# Substitutions in an antibody Fv directed at the sulfur reduction protein DsrE

The site considered on the sulfur reduction protein DsrE, from the TACK group, poses a mixed chemical problem. A binder must accommodate loops with exposed backbone groups, small nonpolar side chains, and a helix on which positive and negative charges lie close together. The binder here is an antibody Fv. All structures and binding effects are computed estimates, and none has been tested experimentally.

Target sequence: METLTIIVNGAPYGDEQVWNALRLATASISASIGMAVNVFLLGDSVSAAKKGQKTPEGYYNLEKMLRDLLANGAKVAACGTCLNSRAIPKEDLIEGIELGTMLKLAGWIKESTKVLSF

Starting Fv: VH: EVQLVQSGAEVKKPGESLKISCKGSGYTSTSGSIGWVRQMPGKGLEWMGIIKLGNSFTRYSPSFQGQVTISADKSITTAYLQWSSLKASDTAMYYCARYDVENDEFTMHWGQGTLVTVSS VL: DIVMTQTPLSSPVTLGQPASISCRSSQSLLSDLGITMLYWLQQRPGQPPRLLIYEVSKRASGVPDRFSGSGAGTDFTLKISRVEAEDVGVYYCMQLLHLPFTFGGGTKVEIK

Co-folded model of the target and the binder:
Amino acid sequence: METLTIIVNGAPYGDEQVWNALRLATASISASIGMAVNVFLLGDSVSAAKKGQKTPEGYYNLEKMLRDLLANGAKVAACGTCLNSRAIPKEDLIEGIELGTMLKLAGWIKESTKVLSF
Amino acid sequence: EVQLVQSGAEVKKPGESLKISCKGSGYTSTSGSIGWVRQMPGKGLEWMGIIKLGNSFTRYSPSFQGQVTISADKSITTAYLQWSSLKASDTAMYYCARYDVENDEFTMHWGQGTLVTVSS
Amino acid sequence: DIVMTQTPLSSPVTLGQPASISCRSSQSLLSDLGITMLYWLQQRPGQPPRLLIYEVSKRASGVPDRFSGSGAGTDFTLKISRVEAEDVGVYYCMQLLHLPFTFGGGTKVEIK
């Protein structure tokens, strides 16, 4: 059983770490690779979970990438404490993103065959 | 040389259960996915659902959700398509297809098909 | 669901002449990886489908170079430059971008 848990720490649009994490998630969940994928957003990366993101023409959009991952069966969680610290209410999140805790992350790690941090 | 070999043709009556198989060989990865496809007599291809071989994640087309069960054995060499109660409208050819990557290129391999005939 | 629409339904062709098949998707098939997830299958009479073209324009192993694919976004074309007798069958486009995966309705190529 091949499950990949990706822990994401980078700042959305502040560098490419969130973007590259989601690109790897997208490739990993594809039919031809066939992994199960969990994405856990920590720290500044929780801002990627907000709906309503607008990016310049030709630029990547992390909301679109997360919605596509959810549509293809990825599990996505955003750290609840991190959201609260940033005043991001649950109703502002992309539909399908779960509130995450350290206990949930530890459970995902325990059940995963591969864990990566960005 | 990847090969997918499906179980033989079936003749069944309405209300009976059925489980057909798709056994793969010739690949070294336990990753990849198996899709199931229905082709009703004289009709086109209909995607039924997928199982990811690495973790048994399944997803069904809305038209088939609750109508069939897709599974794989623990060795992940064989995928199954299963009905709990067949209908005459289930008469069709059923294909499995494997999606994979070989030498960094997408590949797709098809089983020979399993004809299922459901008649009273 | 992404709807795939093929035209024509039937394409009778004189042996040695070209054939062209169109596939249109209800939304862009461009993935977040920059790959367009459009695939062409051939099903000869009495046989299972086989992959002809992957990712719009790439020929699968063993597929003759008389088959070519093109297109972008929502509009795609499969061309057979010189139809041979062995090319008789039904051709399907397919998208692998989003679950559920979907097929076009098929185009029958036959020799007239």

Binder residues carry the prefix H: (heavy chain) or L: (light chain), and unprefixed residues belong to the target. Numbering is sequential along each chain. Each design is compared with the parent sequence, the best so far, and its substitution is carried forward only if it ranks higher.

## Design 1: H:V101H

H:Val101, in CDR-H3, packs against the target's loop residues Ser32 and Ile33. The H:V101H variant is predicted to lose affinity. The histidine cannot be placed reliably, but a larger, more polar ring may suit this contact less well than a compact aliphatic group.

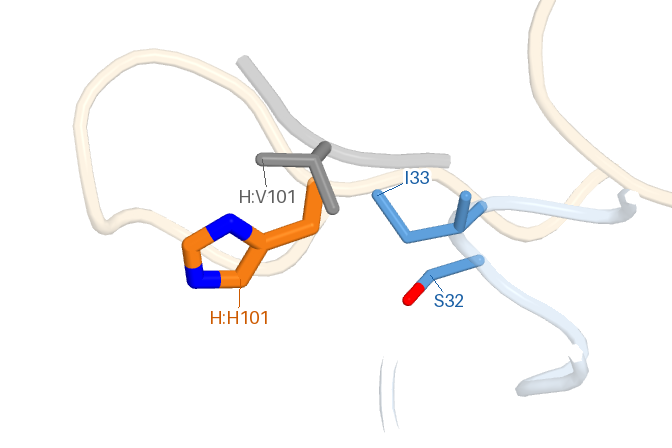
H:V101H is laid onto the parent pose beside Ser32 and Ile33, with the old side chain gray, the new one orange and target residues blue. Only one of the repeated predictions is pictured each time, with dashes for its possible hydrogen bonds; the text goes by what most predictions agree on, which may be fewer bonds.

## Design 2: L:L99W

L:Leu99, in CDR-L3, rests against Asn72 and hydrogen-bonds to it through its own backbone. With L:L99W, the modeled Fv is likely a poorer binder than the parent sequence. No dependable pose emerges. The indole may be too bulky to let the backbone stay close to Asn72.

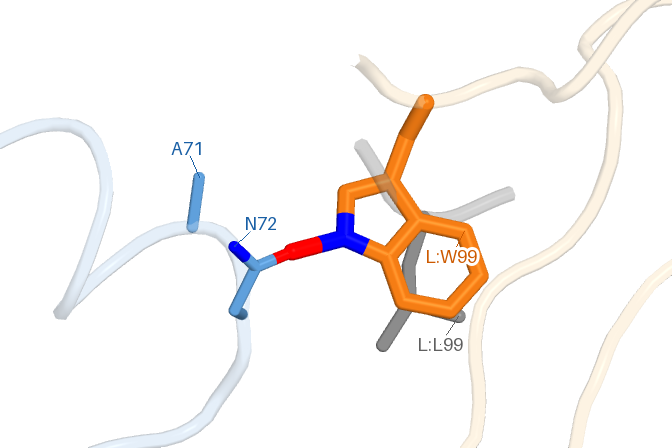
L:L99W is shown with Ala71 and Asn72.

## Design 3: L:F101V

The ring of L:Phe101, in CDR-L3, lies against Ala31. The computed annotation for L:F101V is affinity-reducing. The new contacts are uncertain, although valine is plausibly too short to cover the alanine methyl group.

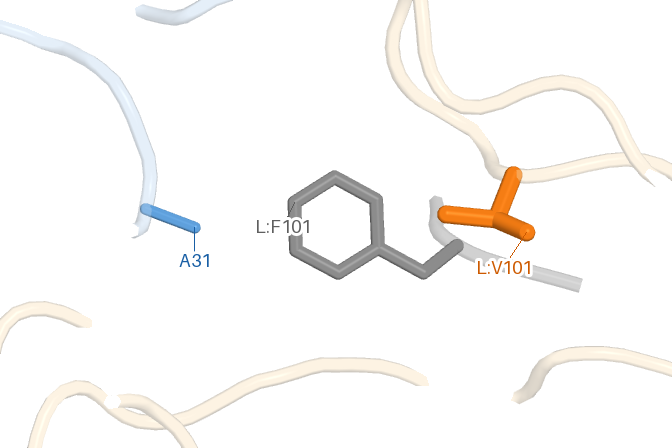
L:F101V is shown with Ala31.

## Design 4: H:G32N

H:Gly32, in CDR-H1, forms a backbone-to-backbone hydrogen bond with Ile33. Per the model, H:G32N probably lowers affinity for the target. The bound geometry is unresolved. Glycine permits close approach and unusual backbone angles, so adding a side chain may disturb the pairing of the two loops.

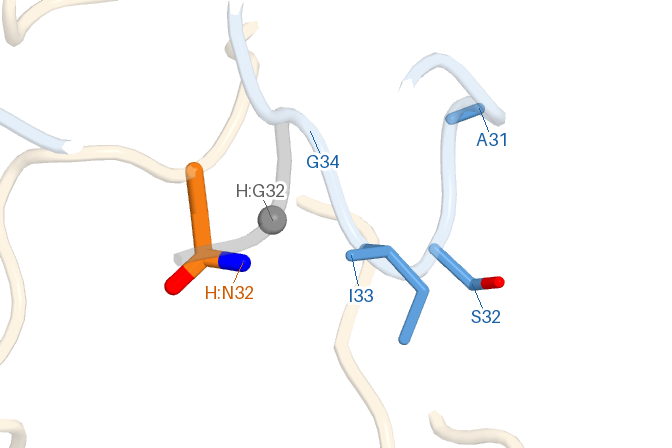
H:G32N is shown with Ala31, Ser32, Ile33 and Gly34.

## Design 5: L:S31N

L:Ser31, in CDR-L1, makes no persistent contact with the target. L:S31N is expected to improve binding and enters the parent sequence.

The asparagine has no persistent contact either, but the interface changes elsewhere. H:Lys52 gains a hydrogen bond to the Met35 backbone and H:Asn55 gains one to the Glu2 backbone, while H:Arg59 loses its bond to the Ala71 backbone. A small shift in how the Fv sits could be responsible, though the contacts do not show how the substitution would cause it.

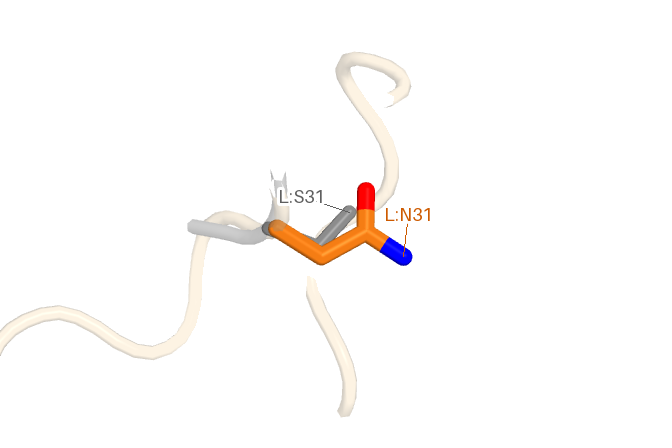
L:S31N is shown with no target residue near enough to be drawn.

## Design 6: H:K52V

H:Lys52, in CDR-H2, hydrogen-bonds to the backbones of Ile29 and Met35 and lies against Gly34. The H:K52V variant is predicted to lose much affinity. Its pose is uncertain, but valine has neither the reach nor the amino group to serve those backbone carbonyls, which probably accounts for the loss.

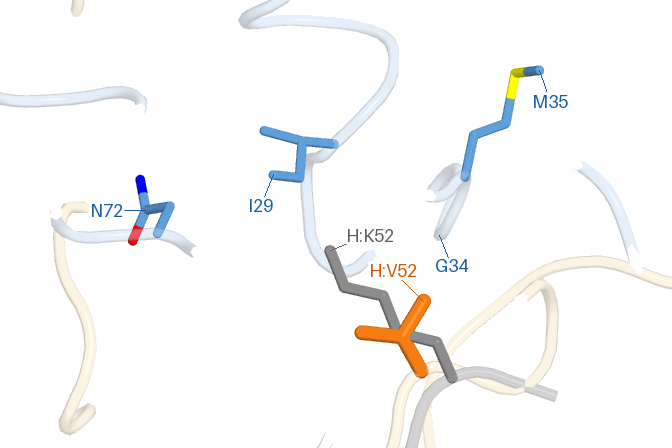
H:K52V is shown with Ile29, Gly34, Met35 and Asn72.

## Design 7: L:L33S

L:Leu33, in CDR-L1, packs against a helical patch formed by Arg23, Thr26 and Ala27. With L:L33S, the modeled Fv is likely a far poorer binder than the parent sequence. No reliable arrangement is obtained. A small, polar serine presumably leaves the nonpolar parts of this patch uncovered.

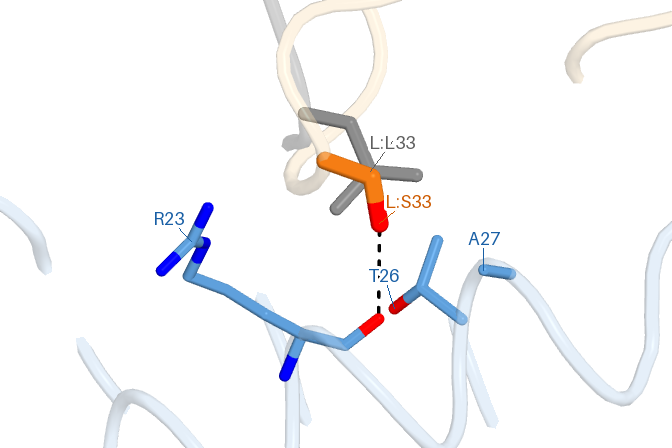
L:L33S is shown with Arg23, Thr26 and Ala27.

## Design 8: L:L33Y

The same leucine, in contact with Arg23, Thr26 and Ala27, is now replaced by tyrosine. The computed annotation for L:L33Y is strongly affinity-reducing. The ring cannot be positioned with confidence. Together with the serine result, this suggests that the patch prefers an aliphatic side chain of intermediate size.

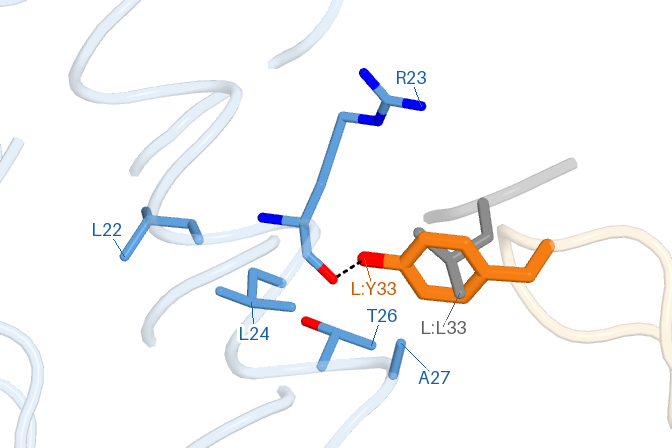
L:L33Y is shown with Leu22, Arg23, Leu24, Thr26 and Ala27.

## Design 9: L:D32E

L:Asp32, in CDR-L1, forms a salt bridge with Lys64 and touches Met65, while lying near the like charge of Asp68. Per the model, L:D32E probably lowers affinity for the target sharply. The glutamate's contacts remain undefined. It keeps the negative charge and adds a methylene group, which may crowd the helix without relieving repulsion from Asp68.

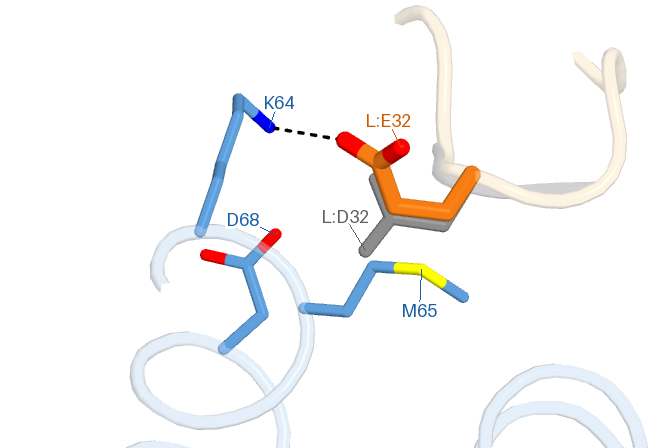
L:D32E is shown with Lys64, Met65 and Asp68.

## Design 10: H:G32L

Leucine replaces H:Gly32, whose backbone pairs with that of Ile33. H:G32L is expected to weaken binding greatly. The model settles on no trustworthy pose. Since polar asparagine and nonpolar leucine both rank below glycine, the difficulty is more likely bulk or backbone geometry than polarity.

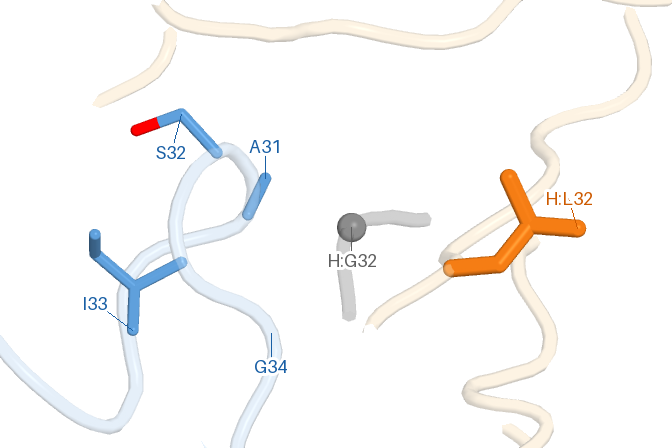
H:G32L is laid onto the parent pose beside Ala31, Ser32, Ile33 and Gly34.

## Design 11: H:D100S

H:Asp100, in CDR-H3, only grazes Ser32. The H:D100S variant is predicted to gain affinity and becomes the parent sequence. Serine makes the same marginal contact, so the contacts do not explain the gain. One possibility is that a neutral hydroxyl costs less than a carboxylate to draw partly out of water at the edge of the interface.

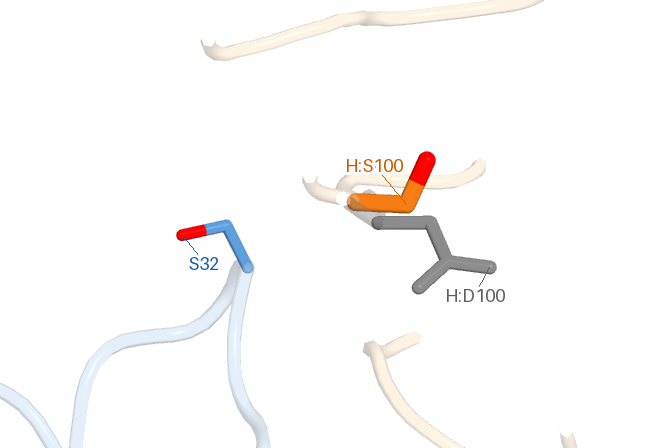
H:D100S is shown with Ser32.

## Design 12: H:G32R

Arginine now takes the place of H:Gly32, the backbone partner of Ile33. With H:G32R, the modeled Fv is likely a far poorer binder than the parent sequence.

The arginine packs against Ile33 and Gly34, but the backbone bond to Ile33 disappears. H:Ser33 also loses its backbone pairing with Ala31, and H:Asn55 its bond to the Glu2 backbone, while H:Arg59 regains its bond to the Ala71 backbone. The side chain appears to push the loops out of register, at a cost that the new contacts do not repay.

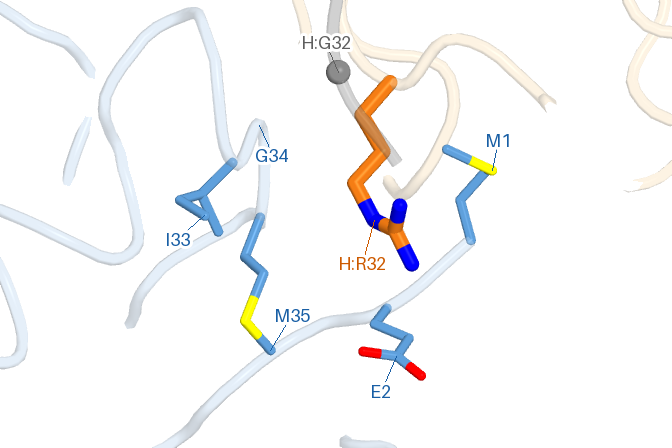
H:G32R is shown with Met1, Glu2, Ile33, Gly34 and Met35, with the parent binder laid onto the new pose.

## Design 13: L:D32G

Glycine replaces L:Asp32, which pairs with Lys64, touches Met65 and sits close to Asp68. The computed annotation for L:D32G is strongly affinity-enhancing, and the substitution joins the parent sequence.

The glycine only brushes Trp19, Arg23, Met65 and Asp68, while the backbone of L:Leu30 gains a hydrogen bond to Lys64. Removing the carboxylate probably relieves repulsion from Asp68 and may let the loop settle against the helix. A salt bridge can thus be worth giving up when it holds two like charges close together.

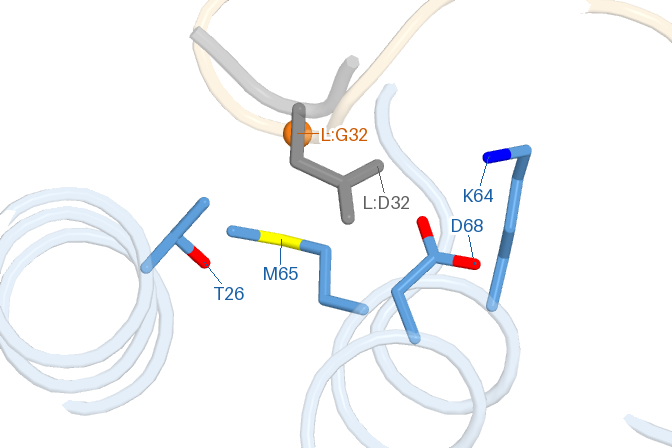
L:D32G is shown with Thr26, Lys64, Met65 and Asp68.

## Design 14: H:T30I

H:Thr30, in CDR-H1, has no stable contact with the target. Per the model, H:T30I probably does not alter affinity appreciably, and threonine is retained. Isoleucine also finds no lasting partner, consistent with a position outside the working interface.

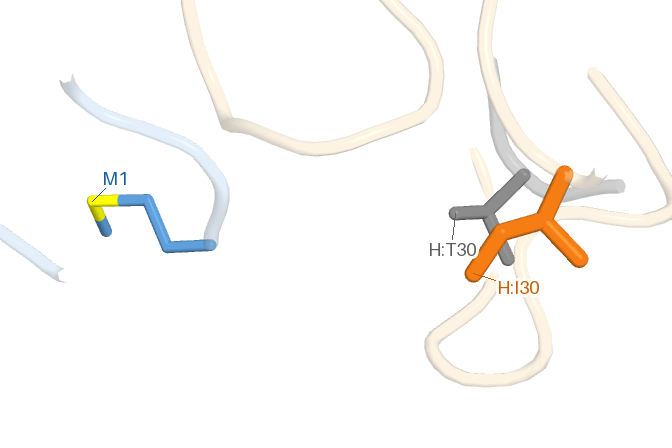
H:T30I is shown with Met1.

## Design 15: H:S33K

H:Ser33, in CDR-H1, packs against Ala31 and hydrogen-bonds to its backbone through both main chain and hydroxyl. H:S33K is expected to weaken binding greatly. The resulting geometry is uncertain, but lysine is probably too long to fit here or to reproduce the hydroxyl's short-range bond.

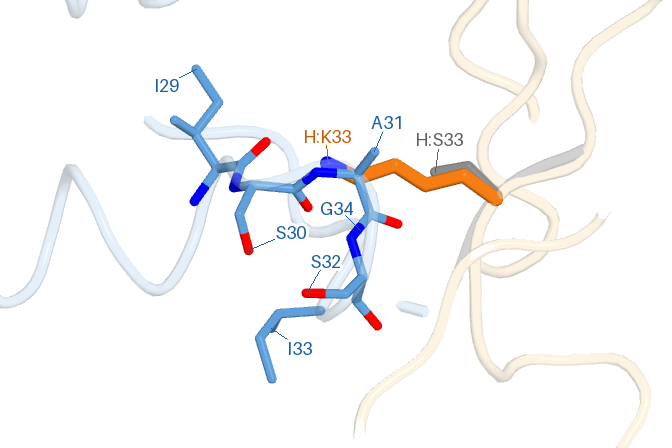
H:S33K is laid onto the parent pose beside target residues Ile29 through Gly34.

## Design 16: H:N55S

H:Asn55, in CDR-H2, contacts Met1 and hydrogen-bonds to the backbones of Glu2 and Gly34. The H:N55S variant is predicted to keep about the same affinity, and the parent sequence is unchanged. Serine makes only glancing contact with Met1 and Glu2. The asparagine's bonds may therefore add little, perhaps because water can replace them.

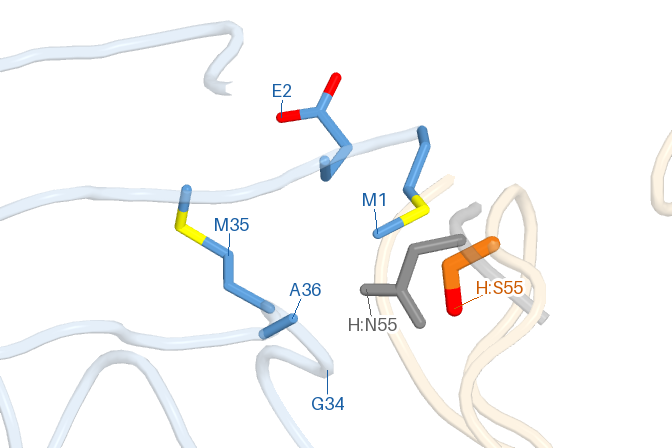
H:N55S is shown with Met1, Glu2, Gly34, Met35 and Ala36.

## L:S31N, H:D100S and L:D32G combined

The highest-ranked sequence is that of design 13, which carries L:S31N, H:D100S and L:D32G. It is predicted to bind far better than the starting Fv, and its interface is modeled with confidence.

Final Fv: VH: EVQLVQSGAEVKKPGESLKISCKGSGYTSTSGSIGWVRQMPGKGLEWMGIIKLGNSFTRYSPSFQGQVTISADKSITTAYLQWSSLKASDTAMYYCARYSVENDEFTMHWGQGTLVTVSS VL: DIVMTQTPLSSPVTLGQPASISCRSSQSLLNGLGITMLYWLQQRPGQPPRLLIYEVSKRASGVPDRFSGSGAGTDFTLKISRVEAEDVGVYYCMQLLHLPFTFGGGTKVEIK

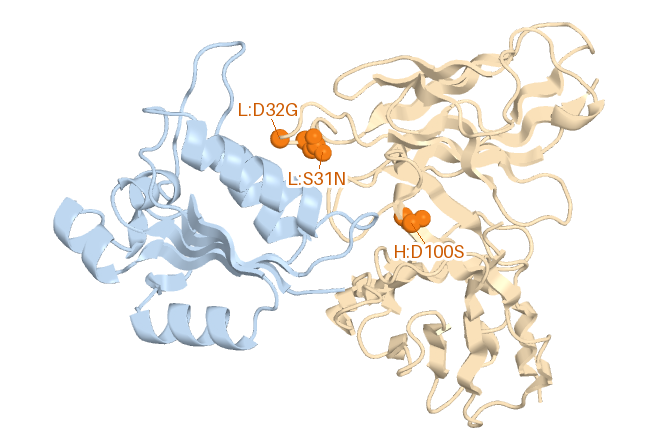
The whole final complex is shown with the target pale blue, the binder pale orange and the side chains that differ from the start as orange spheres.

## What the predictions favor

The predictions favor a binder that engages the backbone of the target from Ile29 to Met35. This calls for glycine at H:32 and a small hydroxyl side chain at H:33 for close pairing, and a long hydrogen-bond donor, lysine, at H:52. Nonpolar packing surrounds these bonds, with compact H:Val101 on Ser32 and Ile33 and aromatic L:Phe101 on Ala31. H:Tyr99, H:Phe106 and H:Phe57 add modeled contacts, but no substitution tests them.

Against the helices, the predictions favor leucine-sized aliphatic groups at L:33, facing Arg23, Thr26 and Ala27, and at L:99, facing Asn72. The untested L:Leu97 and L:His98 supply hydrogen bonds to Asn72 and Asp68, respectively. Glycine is preferred at L:32, leaving Lys64 to bond with the binder's backbone. Asparagine at L:31 and serine at H:100 are favored for less certain reasons, while H:30 and H:55 each tolerate the one alternative examined.

The predictions argue against a side chain at H:32, an acid at L:32 near Asp68, and added bulk at H:33, H:101 or L:99. They also disfavor shortening H:Lys52 or L:Phe101, and replacing L:Leu33 with either a small polar residue or a large aromatic one.